# Fitting an antibody to a HicA family toxin

A tyrosine on a loop just beyond a helix marks this site on a HicA family toxin, part of a type II toxin-antitoxin system in Acinetobacter baumannii. Our binder is an antibody Fv. Every structure and outcome here comes from prediction, not laboratory measurement.

Target: MRQLSKNKVINKLANELIDQYGWTLRPKRNSPHNVIVDPNTHYSYPIPHSPSCWRAEKNWVAGIRKIMRGVRP

Starting antibody: VH: EVKLVESGGGLVKPGGSLKLSCTASGITLSNYAMSWVRQIPEKRLEWVASISRSGKTYYPDSVKGRFTISRDNVRNILYLQMSSLRSEDTALYYCARLPNLDYWGQGTLVTVSS VL: DIVMTQAAFSNPVTLGTSASISCRSTKSISEDDLFNFIYWYLQKPGQSPQLLIYQISNRASGVPDRFSSSGSGTDFTLRISRVEAEDVGVYYCAQRYGSPFTFGGGTKLEIK

HC and LC mark the antibody's heavy and light chains, each numbered sequentially; unprefixed residues belong to the target. Each variant is compared with the parent, the best design so far.

## 1. HC S54D + LC E31D

Does HC S54D + LC E31D weaken the predicted interaction? Yes, greatly.

In the parent, HC Ser54 in CDR-H2 hydrogen-bonds to Asp19, and the LC Glu31 backbone in CDR-L1 bonds to Arg65. The variant cannot be placed reliably. An aspartate beside Asp19 may be repelled, but this pair cannot isolate the cause.

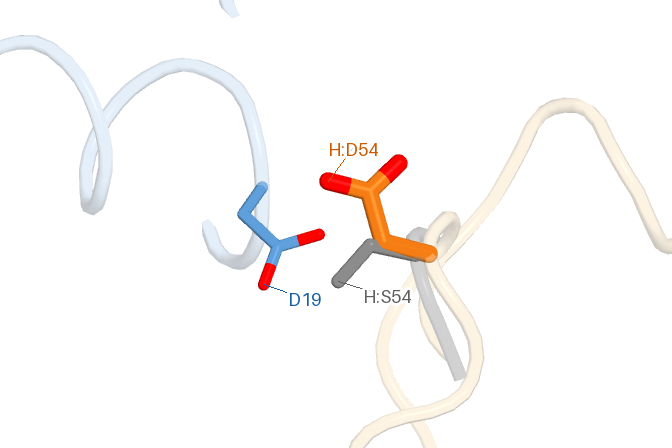
HC S54D near Asp19, with the variant overlaid on the parent's pose: old side chain gray, new orange, target blue. Here and below, any dashes link polar atoms that lie close in one sampled model; the text goes by what most predictions agree on, which may be fewer bonds.

## 2. LC L34I

Would you say LC L34I pushes predicted affinity up or down? Down.

LC Leu34 in CDR-L1 nestles against Val61, Ile64, Arg65 and Met68. With isoleucine the pose becomes uncertain. Although equally hydrophobic, it branches nearer the backbone and may fit this helical surface poorly.

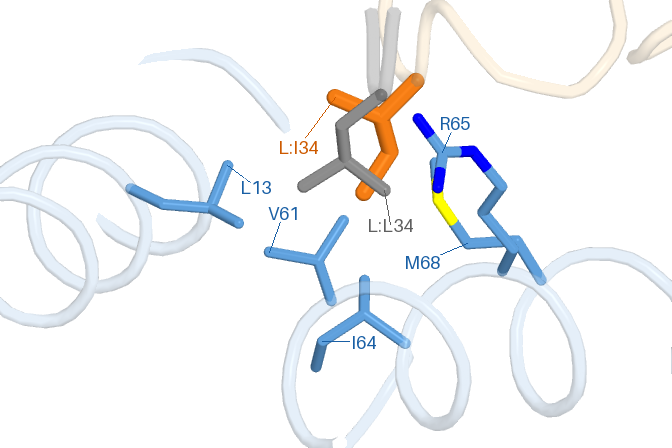
LC L34I beside Leu13, Val61, Ile64, Arg65 and Met68.

## 3. LC Q55R

After LC Q55R, is the antibody expected to bind more or less avidly? More avidly.

The CDR-L2 glutamine only grazes Asn40 and Met68. Arginine forms a salt bridge with Asp38 and hydrogen-bonds to Asn40 and the Met68 backbone, so its reach and charge probably both help. HC Asn100 also gains a bond to Asn40. This variant becomes the parent.

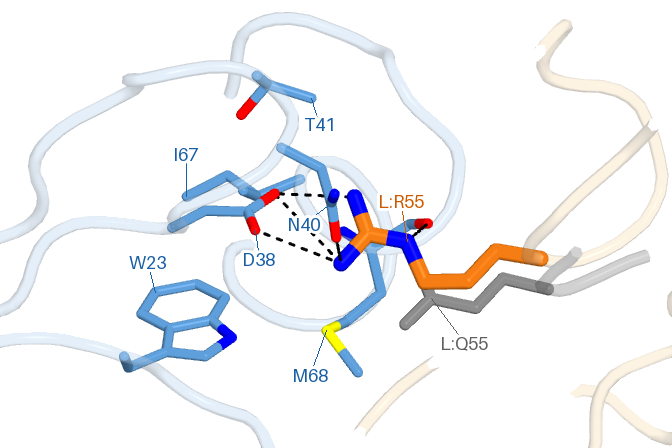
LC Q55R with Asp38, Asn40, Ile67 and Met68.

## 4. HC K56Y

Which way does HC K56Y move modelled binding? Sharply downward.

HC Lys56 in CDR-H2 merely brushes Asp19, yet tyrosine leaves no dependable pose. That light contact explains little; losing positive charge near the aspartate may matter.

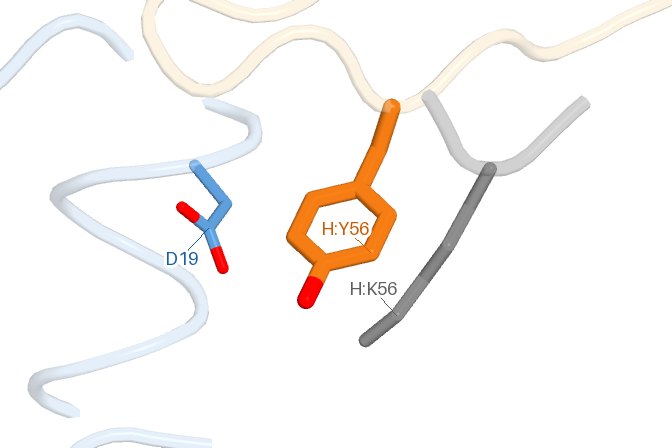
HC K56Y near Asp19.

## 5. HC R53K

True or false: HC R53K favors predicted binding? False; it is about the same.

HC Arg53 in CDR-H2 bonds to the Ile18 and Trp23 backbones, while its own backbone holds Asp19. Lysine keeps only the Asp19 contacts, suggesting that the others are dispensable. The parent stays.

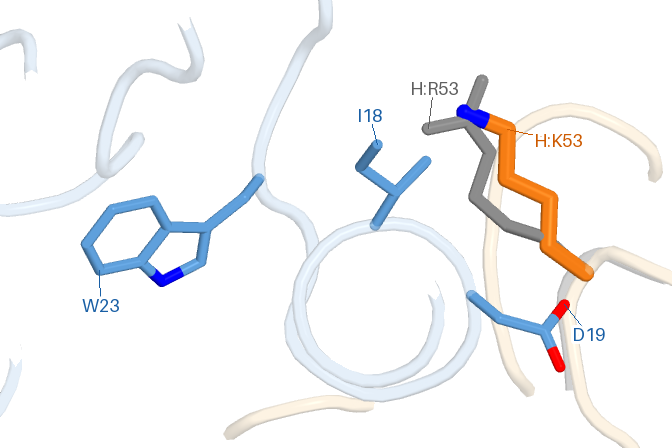
HC R53K with Ile18, Asp19 and Trp23.

## 6. HC A33K + LC R55F

Does HC A33K + LC R55F loosen the modelled interaction? Yes, severely.

No trustworthy pose emerges. Phenylalanine cannot reproduce the salt bridge from LC Arg55 to Asp38, and lysine may crowd the space between CDR-H1 and Asp19 or Gln20. Either could be responsible.

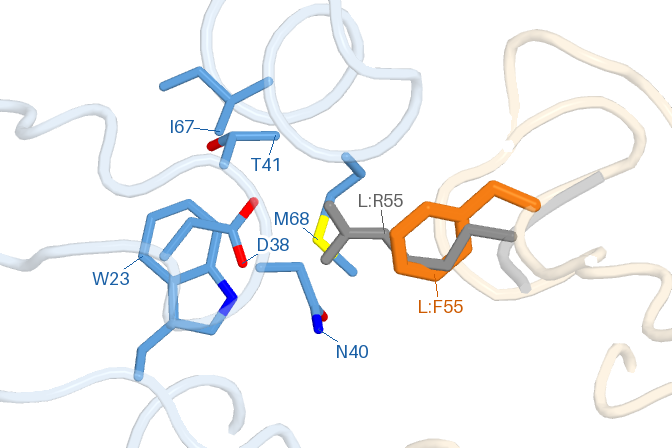
LC R55F near Asp38, Asn40 and Met68, with the variant overlaid on the parent's pose.

## 7. LC G98R

Does LC G98R raise or lower predicted affinity, in your view? It lowers it steeply.

LC Gly98 in CDR-L3 bonds to Tyr21 through its backbone. Arginine leaves the pose unresolved, perhaps because this close approach needs glycine's small size or flexibility.

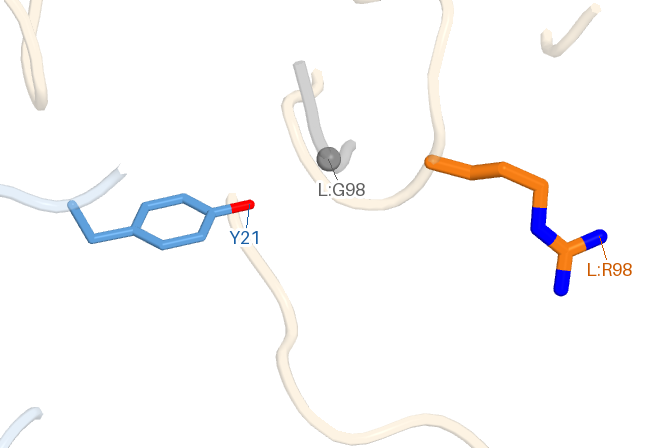
LC G98R beside Tyr21.

## 8. LC E31D + LC F37L

With LC E31D + LC F37L, is predicted binding more or less avid? More avid.

In CDR-L1, LC Asp31 keeps the backbone bond to Arg65 and now rests against it. LC Leu37 retains the phenylalanine's contact with Met68 but releases Arg69. LC Arg55 and LC Asn58 gain bonds to the Ile67 and Met68 backbones, respectively, so shorter side chains may permit a closer fit.

Both substitutions carry forward, with neither credited alone. Since LC E31D is tolerated here, HC S54D looks the likelier problem in variant 1.

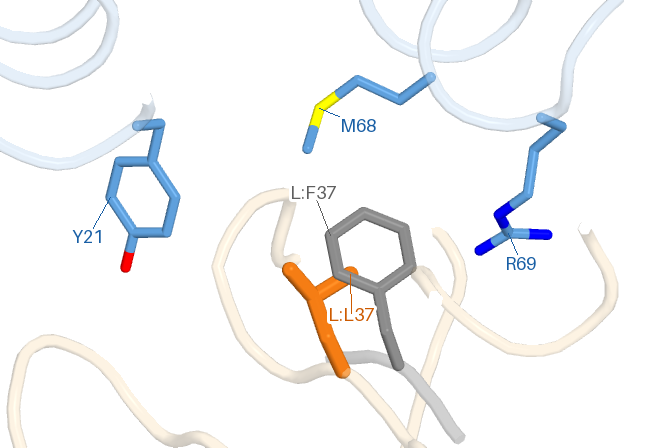
LC F37L with Tyr21, Met68 and Arg69.

## 9. HC N31D

In which direction does HC N31D shift computed binding? Neither, appreciably.

Neither asparagine nor aspartate at this CDR-H1 position touches the target consistently, so the added charge apparently finds no partner. The parent stays.

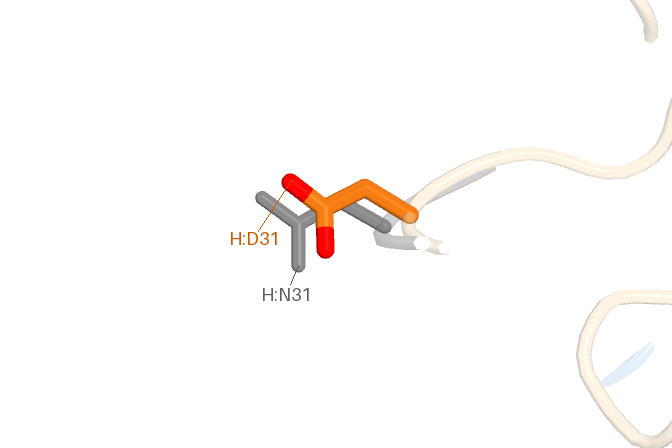
HC N31D, with no target residue close enough to draw.

## 10. HC N100H + LC I56F

True or false: HC N100H + LC I56F favors modelled binding? False; it strongly disfavors it.

HC Asn100 in CDR-H3 bonds to Asn40, and LC Ile56 in CDR-L2 lies against Arg69. With rings at both positions, the pose is unreliable. Either might be too bulky.

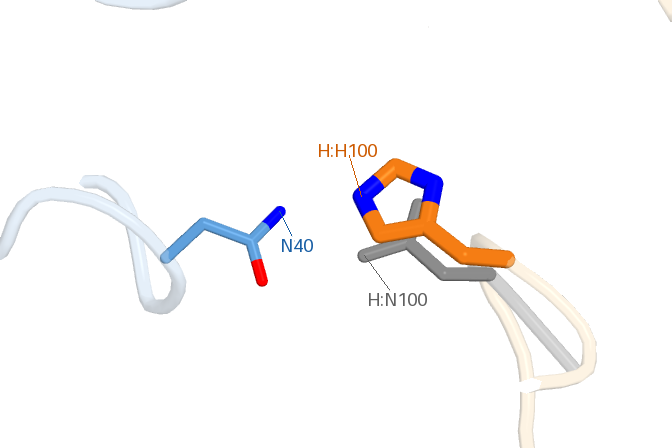
HC N100H near Asn40.

## 11. LC P100S

Does LC P100S weaken the predicted interaction? No, the interaction tightens.

Neither residue at this CDR-L3 position makes lasting target contact, though LC Asn58 gains a bond to the Gly70 backbone. Removing proline's constraint may let the loops settle differently, but the contacts do not establish why. This variant becomes the parent.

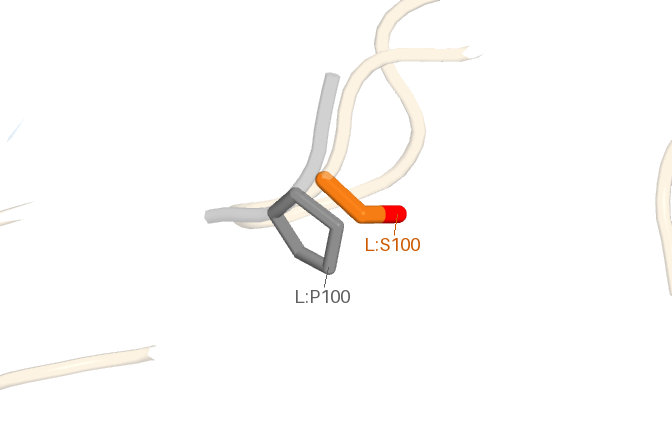
LC P100S, with no target residue close enough to draw.

## 12. LC I56E

Would you expect LC I56E to push computed affinity up or down? Neither, it seems.

Glutamate keeps isoleucine's contact with Arg69 and adds a salt bridge. However, LC Leu34 loses Leu13 and LC Arg55 loses its Ile67 backbone bond, possibly cancelling the gain. The parent stays.

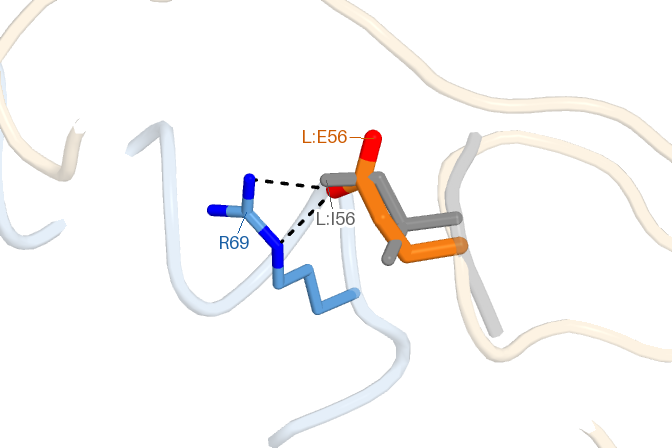
LC I56E beside Arg69.

## 13. LC Y54R

After LC Y54R, does the modelled antibody bind more or less avidly? Less avidly.

This framework tyrosine leans on Asn40. Arginine adds a hydrogen bond there, but neighboring LC Arg55 loses its own, and CDR-L1 contacts with Val61 and Arg65 slip. The adjacent arginines may compete.

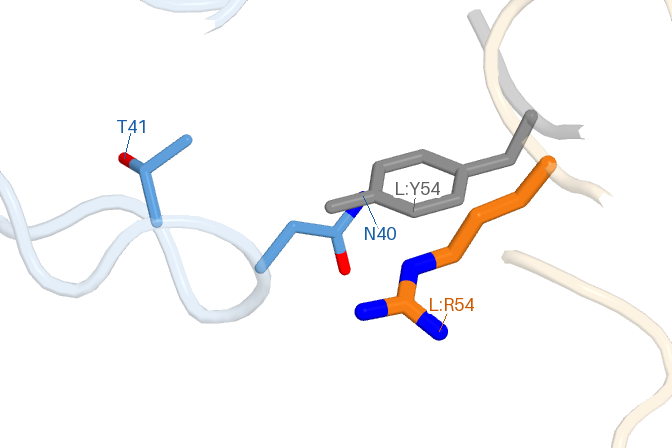
LC Y54R with Asn40 and Thr41.

## 14. LC D32S

Which way does predicted binding move with LC D32S? It hardly moves.

Aspartate and serine alike only skim Arg65 from CDR-L1, so this negative charge seems to contribute little. The parent stays.

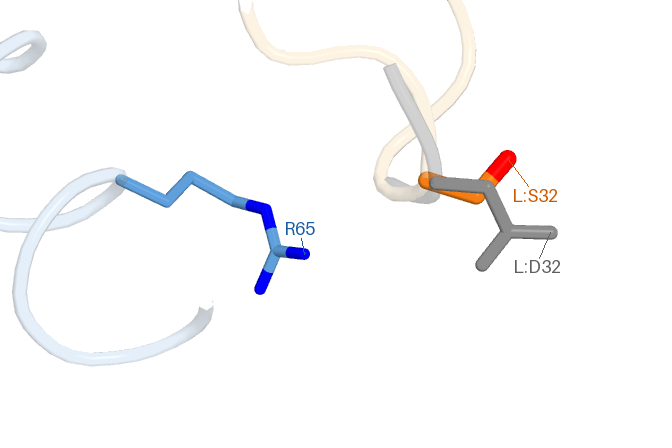
LC D32S near Arg65.

## 15. LC S57Y

True or false: LC S57Y improves predicted binding? False; it is essentially unaffected.

The CDR-L2 serine scarcely reaches Arg69, whereas tyrosine lies against it. As in variant 12, extra contact with Arg69 brings no evident benefit, and the parent stays.

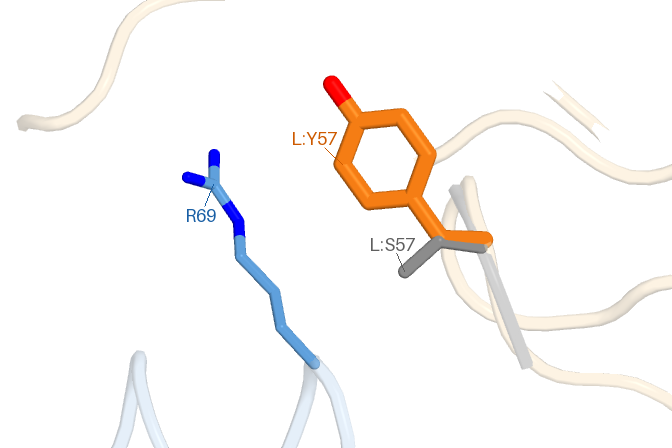
LC S57Y beside Arg69.

## 16. HC R53H

Does HC R53H weaken the computed interaction? Yes, drastically.

Histidine gives up arginine's bonds and only grazes Trp23, while HC Ser52 and HC Ser54 lose bonds to Asp19. Since lysine is tolerated, a long, positively charged side chain probably steadies this loop against the aspartate.

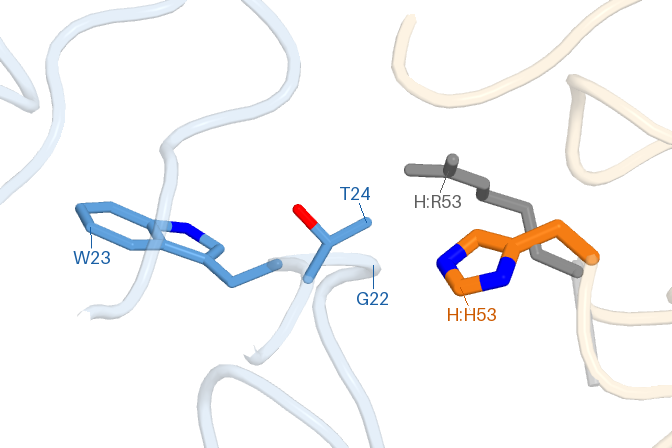
HC R53H near Gly22, Trp23 and Thr24, with the parent overlaid on the new pose.

## 17. LC I29W

Do you think LC I29W sends predicted affinity up or down? Down.

The CDR-L1 isoleucine just brushes Arg69; tryptophan makes no sustained target contact. LC Asn58 loses its bonds to the Met68 and Gly70 backbones, and LC Arg96 its bond to Tyr21. The large ring may disturb neighboring loops.

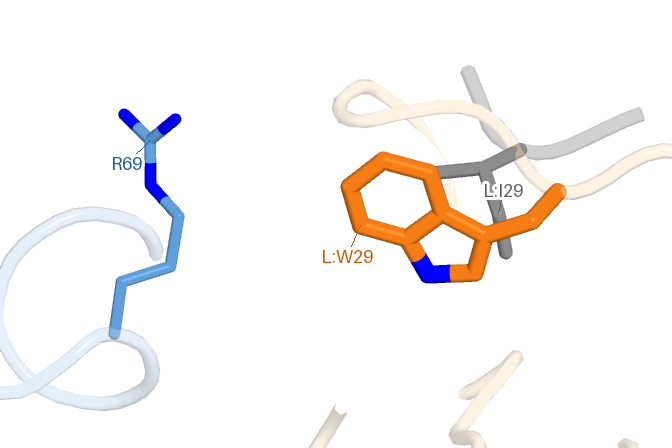
LC I29W near Arg69.

## 18. HC R53T + HC Y58W

With HC R53T + HC Y58W, is expected binding more or less avid? Far less avid.

Threonine makes no steady contact, and the neighboring serines again lose bonds to Asp19. Tryptophan, also in CDR-H2, still touches Gln20 but lacks tyrosine's hydrogen bond to it. The resemblance to variant 16 implicates HC position 53, though both substitutions may contribute.

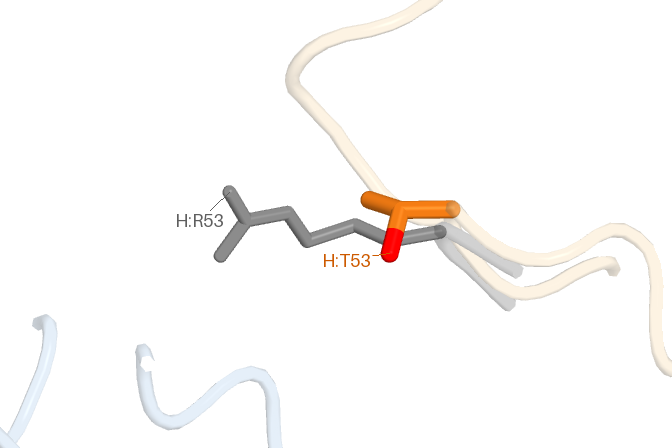
HC R53T, with the parent overlaid on the new pose and no target residue close enough to draw.

## What this target wants

The best design is variant 11, carrying LC E31D + LC F37L + LC Q55R + LC P100S. Its interface is confidently modelled, and its predicted binding is far better than the starting antibody's.

Final antibody: VH: EVKLVESGGGLVKPGGSLKLSCTASGITLSNYAMSWVRQIPEKRLEWVASISRSGKTYYPDSVKGRFTISRDNVRNILYLQMSSLRSEDTALYYCARLPNLDYWGQGTLVTVSS VL: DIVMTQAAFSNPVTLGTSASISCRSTKSISDDDLFNLIYWYLQKPGQSPQLLIYRISNRASGVPDRFSSSGSGTDFTLRISRVEAEDVGVYYCAQRYGSSFTFGGGTKLEIK

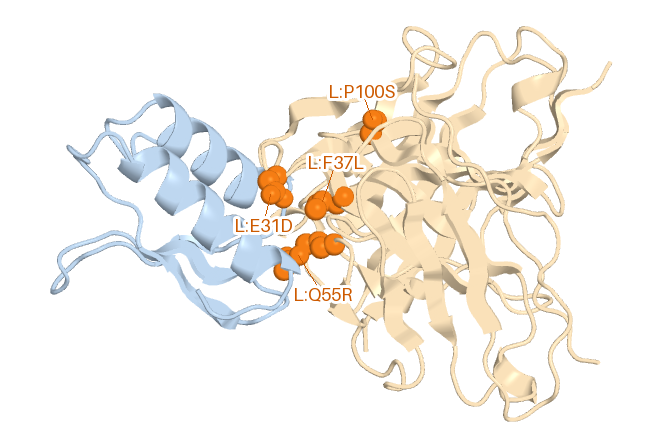
The final complex, with the target pale blue, the antibody pale orange and side chains that differ from the start as orange spheres.

Around Asp19, the predictions favor arginine or lysine at HC 53, flanked by hydrogen-bonding serines, with HC Lys56 retained. Gln20 and Tyr21 take hydrogen bonds from HC Tyr58 and CDR-L3, where LC 98 is best left as glycine.

The hydrophobic helical surface suits leucine at LC 34 and is also covered by LC Phe35. Asp38 and Asn40 favor arginine at LC 55, with tyrosine kept beside it at LC 54. The shorter pair LC Asp31 and LC Leu37 is preferred, as is serine at LC 100, which seemingly acts indirectly.

The predictions argue against histidine at HC 53, isoleucine at LC 34, bulk at LC 29 or LC 98, and probably negative charge facing Asp19. Extra contacts with Arg69 offer little, and a new bond seems worthwhile only when the surrounding ones survive.